Target, the catalytic subunit of molybdopterin synthase from Pseudomonadota: MGITKVIVRHEDFDVSREMEELRKGSGSAGAMVAFTGVVRNRNQGDDIFALTLEHYPGMTESAITAIADKARARWELDDIVVIHRVGRLEVGDQIVLCLVTSAHRGEAFEACEYIMDWLKTEAPFWKKEETPSGSRWVDARESDEKAKARWQ

Starting minibinder, 68 residues: MKKEIYLLKLGEAIYIAVKEGNKLKMFDLNTQTEIYIESDKEIDIKKFVSFYAKFQEEGDVDLKLLNQ

The site combines a target strand, I3 to R9, with a helical face running from M59 to R72 and the loops nearby. The binder's fourth strand pairs with the target strand through backbone hydrogen bonds, while binder F48, in a helix, rests on target G58, M59 and S62. Every structure and outcome here is a computer prediction, not a measurement. Each design is compared with the parent sequence, the best one up to that point.

What does Y15→F + Q32→E + K41→E do? Binder Y15 and Q32 only graze target D69 and M1, respectively, while K41 lies against target P57. The result is a large predicted loss, and the model finds no reliable placement for the binder. Two substitutions add negative charge, which may be unwelcome near acidic target residues such as E61, but their effects cannot be separated.

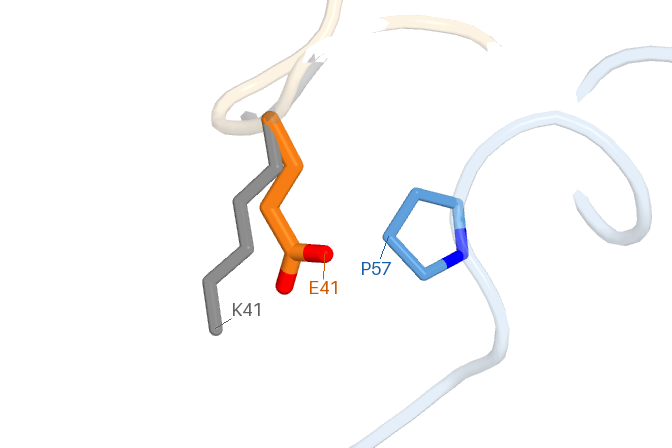
K41→E near target P57, overlaid on the parent's pose, with the old side chain gray, the new one orange and target residues blue. These views use one predicted model apiece and draw its polar contacts as dashes; the text follows the consensus of the predictions, so the two can differ.

How does Q32→L + D40→F fare? Binder Q32 brushes target M1. Binder D40 pairs its backbone with target V8, touches H10 and V86, and hydrogen-bonds to H55, although it sits near the like-charged E61. Predicted affinity is lower, with no dependable pose. Phenylalanine removes the charge conflict, but its bulk and lack of a hydrogen-bonding group may cost more.

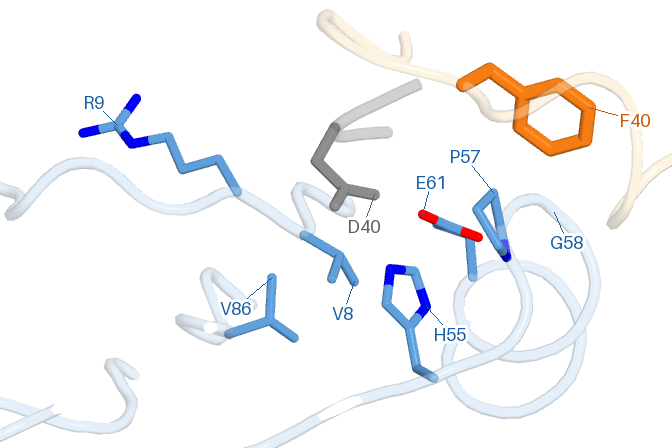
D40→F overlaid on the parent's pose, near target V8, H55, E61 and V86.

What follows from T33→R + S39→Q + I43→V? Binder T33 and I43 lightly touch target G2 and G58, respectively, and S39 hydrogen-bonds to target E61. This is a predicted gain, and the design becomes the parent sequence. R33 reaches target M1 and R72, despite sharing the latter's charge. Q39 keeps the bond to E61, and V43 makes no lasting contact. Binder E38 gains a salt bridge to target R9, while D40 trades its bonds to target V8 and H55 for contacts with R9 and the H10 backbone. The longer reach of R33 or the rearranged loop could be responsible.

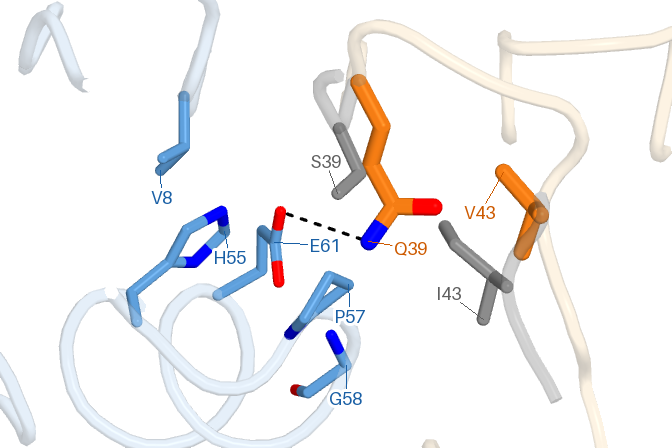
S39→Q and I43→V with target V8, H55, P57, G58 and E61.

Where does L10→A + Q32→F + I37→R lead? Binder L10 rests on target S62, Q32 skims target M1, and I37 lies against target E61. By the model, this design is much less likely to bind, and its position is uncertain. Arginine might seem a natural partner for E61, but replacing I37 and shrinking L10 both remove hydrophobic bulk that may support the binder's fold.

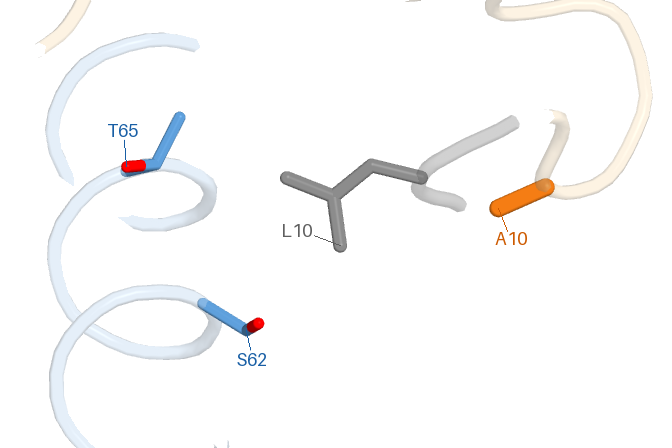
L10→A overlaid on the parent's pose, beside target S62 and T65.

What about R33→Y + E34→F + E38→D? Binder R33 contacts target M1 and R72, and E34 pairs its backbone with target T4. Binder E38 pairs with target V6 and V8, covers I7 and forms the salt bridge to R9. The combination is predicted to diminish binding sharply, leaving no trustworthy pose. Aspartate keeps the charge but is shorter and less suited to strands, so it may weaken the pairing. The new aromatic rings could also contribute.

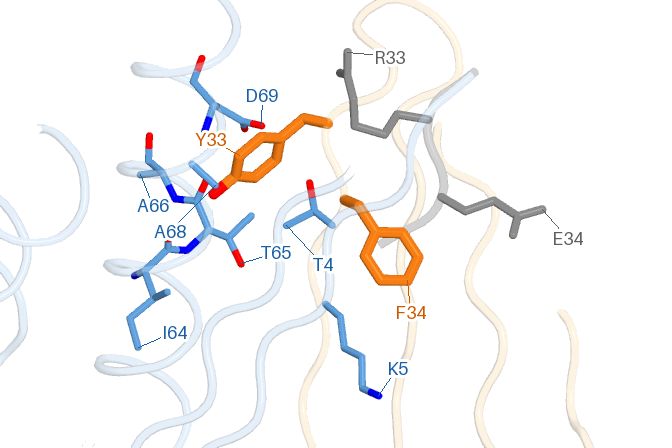
R33→Y and E34→F overlaid on the parent's pose, near target T4, K5, T65 and D69.

How does the binder respond to Q32→M + E34→R + F48→Y? Binder Q32 is marginal at target M1, E34 bonds to the target T4 backbone, and F48 sits on target G58. Predicted affinity is far lower, and the model cannot settle on a complex. The added hydroxyl at 48 may not fit so close to the target's backbone, or the charge reversal at 34 may be unfavorable near target K5.

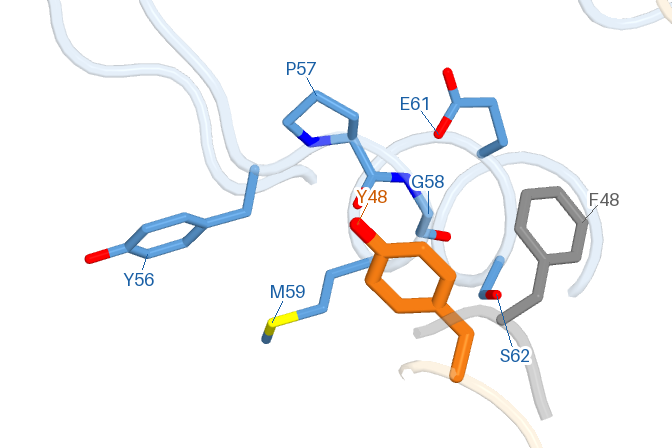
F48→Y overlaid on the parent's pose, with target G58, M59, E61 and S62.

What comes of T31→I + E38→L + K47→G? Binder T31 grazes target M1, and K47 grazes target P57 and M59. Binder E38 engages the target strand from V6 to R9. A large predicted loss follows, with no convincing placement. Leucine can make the same backbone bonds but cannot form a salt bridge, and glycine may loosen the binder's helix.

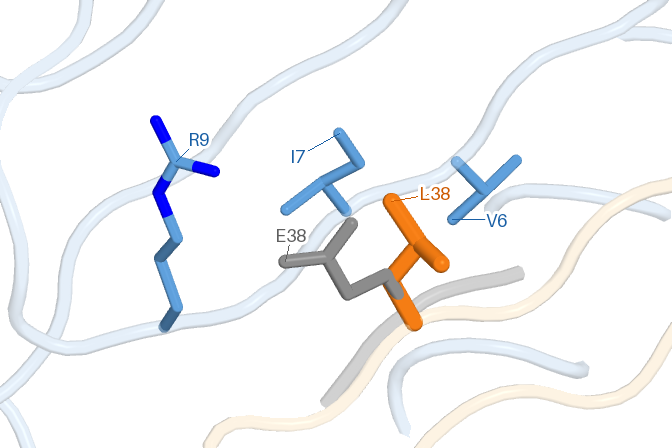
E38→L overlaid on the parent's pose, opposite target V6, I7 and R9.

What is the effect of R33→E + I37→H + D40→H? Binder R33 touches target M1 and R72, I37 touches target E61, and D40 lies against target R9 while hydrogen-bonding to H10. The model rates binding much less likely and offers no firm pose. Glutamate should in principle complement R72, but any such benefit is outweighed. Losing the aspartate beside R9 and H10, or the hydrophobic residue at 37, is a plausible cause.

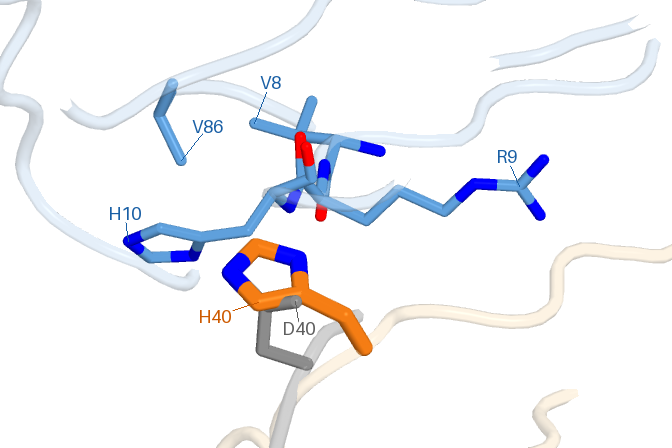
D40→H overlaid on the parent's pose, with target V8, R9, H10 and V86.

What happens with I35→T + Q56→L? Binder I35 contacts target T4 and T65, whereas Q56, in the helix, has no consistent partner on the target. The pair is predicted to boost binding greatly, and both substitutions enter the parent sequence. T35 keeps only the T4 contact, and L56 settles on target A66. Binder F51 now meets target M59, Y52 meets T65, and K41 meets P57. Binder L10 leaves target S62, and the salt bridge to target R9 and the hydrogen bond from binder Q39 to target E61 disappear. Leucine suits a small nonpolar patch, and the smaller threonine may let the helix seat closer, though neither is tested alone.

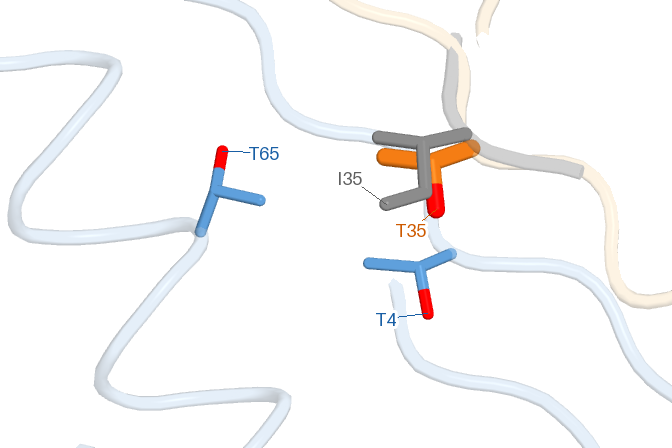
I35→T beside target T4 and T65.

What does the model make of Y36→K + F51→A + F55→Y? Binder Y36 pairs with target T4 and V6 and covers K5 and I7. Binder F51 lies on target Y56 and M59, while F55 spans target M59, S62 and A63, its backbone bonding to K70. Predicted affinity is much lower, and no pose is secure. Two aromatic rings vanish and another becomes more polar, probably eroding the packing along both strand and helix.

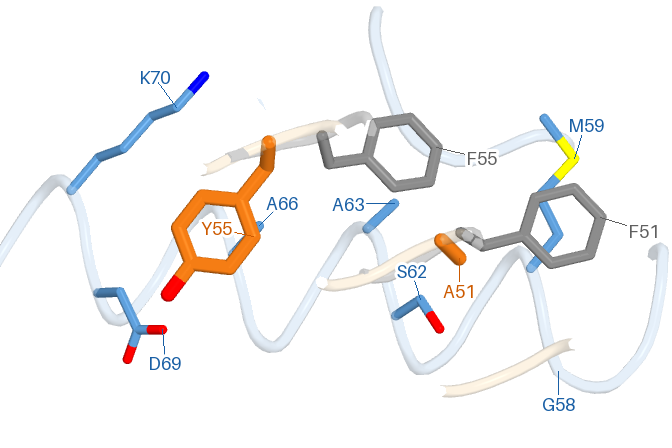
F55→Y and F51→A overlaid on the parent's pose, near target M59, S62, A63 and K70.

How does D40→T + Q68→N compare? Binder D40 now pairs with target V8, touches H10 and hydrogen-bonds to H55, still near E61. Binder Q68 stays off the target. The predicted loss is large, with no well-defined complex. Since the substitution at 68 is mild and outside the interface, D40→T is the likelier cause. Phenylalanine, histidine and threonine at 40 have all accompanied losses, suggesting that aspartate's charge or shape matters here.

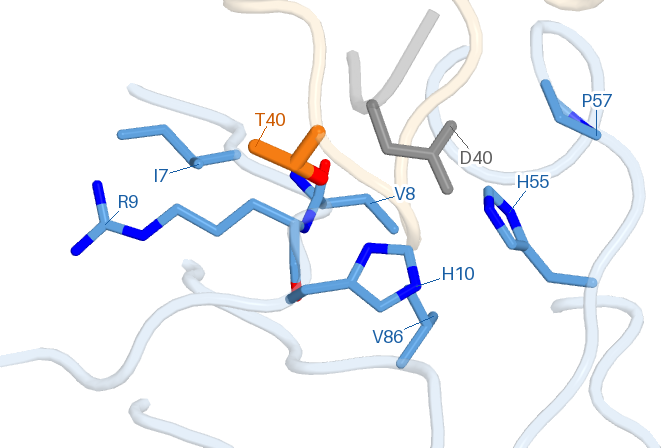
D40→T overlaid on the parent's pose, with target V8, R9, H10 and H55.

What results from E34→Q + I37→H + Q39→P? Binder E34 bonds to the target T4 backbone, and I37 and Q39 both rest against target E61. By the model, the design is far less likely to bind. Yet Q34 adds a backbone bond to target G2, H37 touches target V6 and hydrogen-bonds to T65, and P39 still meets E61. Binder V43 and K47 also gain contacts, with target G58 and Y56. These contacts do not explain the loss. Proline may strain the loop, or histidine may be too polar for its position.

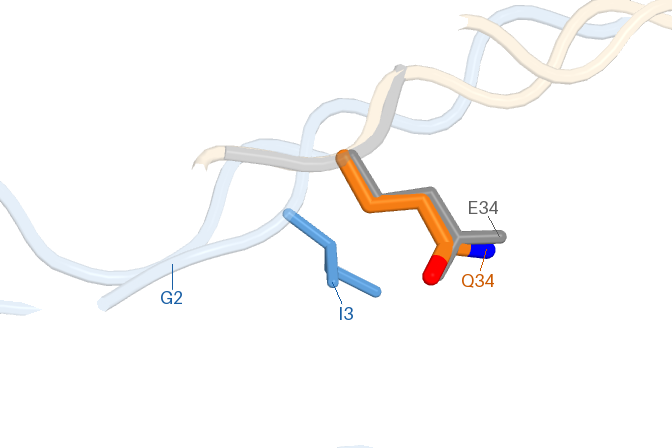
E34→Q beside target G2 and I3.

Where does T35→S + I37→V + Q39→E leave the binder? Binder T35 lies on target T4, and I37 and Q39 lie on target E61. This is predicted to diminish binding severely, and the placement becomes unreliable. Glutamate at 39 would bring another negative charge up to E61, while the other substitutions trim packing along the strand.

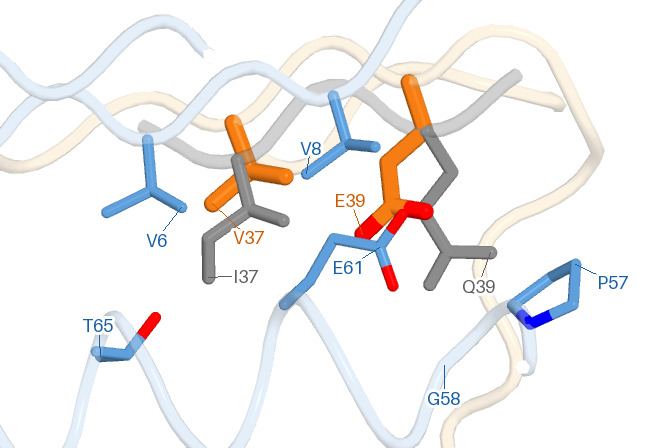
Q39→E and I37→V overlaid on the parent's pose, near target V6, V8, E61 and T65.

What changes with R33→E + F51→Y? Binder R33 touches the like-charged target R72, and F51 covers target Y56 and M59. Predicted affinity is far lower. The binder shifts: E33 finds no stable partner, Y51 lies on target W126 instead, and binder K41 leaves target P57. The hydroxyl may suit the original patch poorly, though the charge reversal could also drive the move.

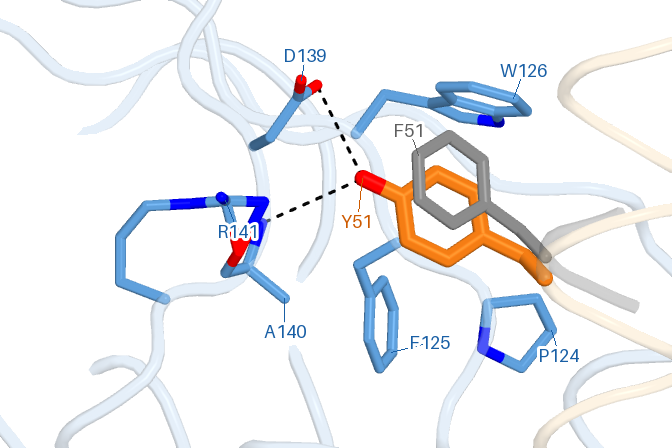
F51→Y with the parent binder overlaid on the new pose, near target P124, F125 and W126.

How does F48→K + Y52→H turn out? Binder F48 rests on target E61 and S62, with its backbone bonded to S62. Binder Y52 covers target T65, A66 and D69 and hydrogen-bonds to D69. The outcome is a large predicted loss. K48 hydrogen-bonds to target S62 and the G58 backbone, and H52 keeps the D69 bond but no longer packs against that residue. Binder F55 slides from target M59 and S62 to A66 and E122. Polar bonds apparently cannot replace the broad contact of the original rings.

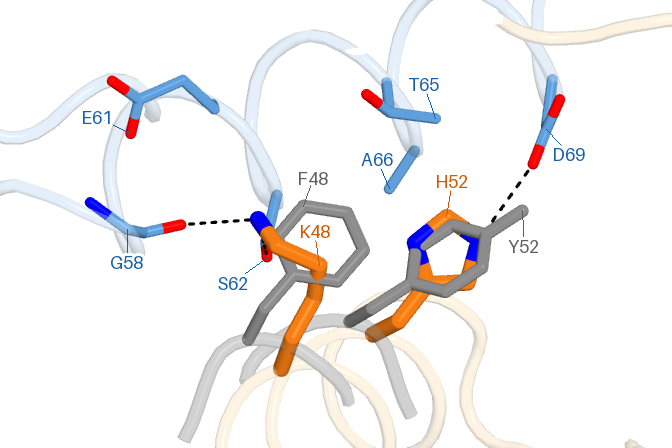
Y52→H and F48→K with target G58, E61, S62, T65, A66 and D69.

What does E38→L + F51→R + Y52→H bring? Binder E38 pairs with target V6 and V8 and touches I7. Binder F51 covers target Y56 and M59, and Y52 covers T65, A66 and D69. The model finds this design much less likely to bind and cannot place it with confidence. Arginine puts a charge on a hydrophobic patch, a likely penalty, and the other two substitutions have each appeared in an earlier loss.

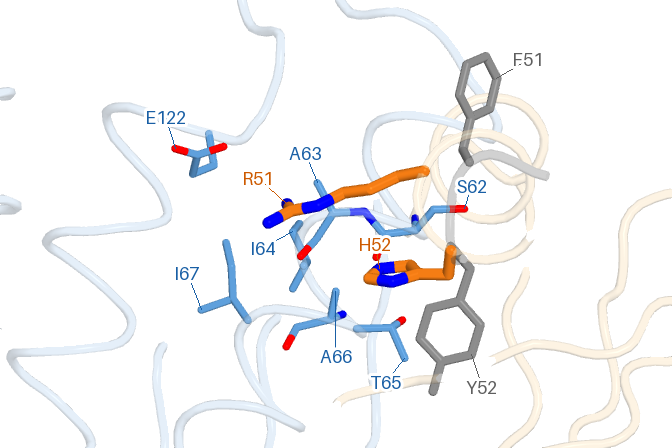
Y52→H and F51→R overlaid on the parent's pose, near target S62, A63, T65 and A66.

The best design overall carries T33→R + I35→T + S39→Q + I43→V + Q56→L. It has a confidently modelled interface and is a large predicted gain over the start.

Its sequence: MKKEIYLLKLGEAIYIAVKEGNKLKMFDLNTQRETYIEQDKEVDIKKFVSFYAKFLEEGDVDLKLLNQ

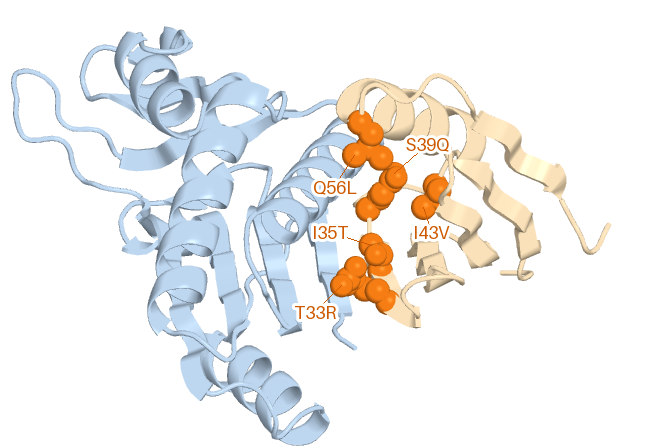
The final complex, with the target pale blue, the binder pale orange and side chains that differ from the start as orange spheres.

The predictions favor a binder that grips both the target's strand and its helix. Along the strand, binder E34, Y36, E38 and D40 pair their backbones with target T4, V6 and V8. The favored side chains are an aromatic ring at 36 over target K5 and I7, glutamate at 38 near target R9, and aspartate at 40 by target H10 and H55. Between them, threonine works at 35, isoleucine at 37 and uncharged glutamine at 39, beside target E61.

On the helical face, the predictions favor large aromatic and nonpolar side chains: binder F48 on target E61 and S62, F51 and F55 around target M59, Y52 across target T65 to D69, and L56 on target A66.

They disfavor shrinking those rings, making them more polar, replacing D40, and adding acidic residues near target E61. Simple charge matching is a poor guide, since the best design keeps R33 beside target R72. Because every design combines substitutions, these preferences for single positions remain inferences.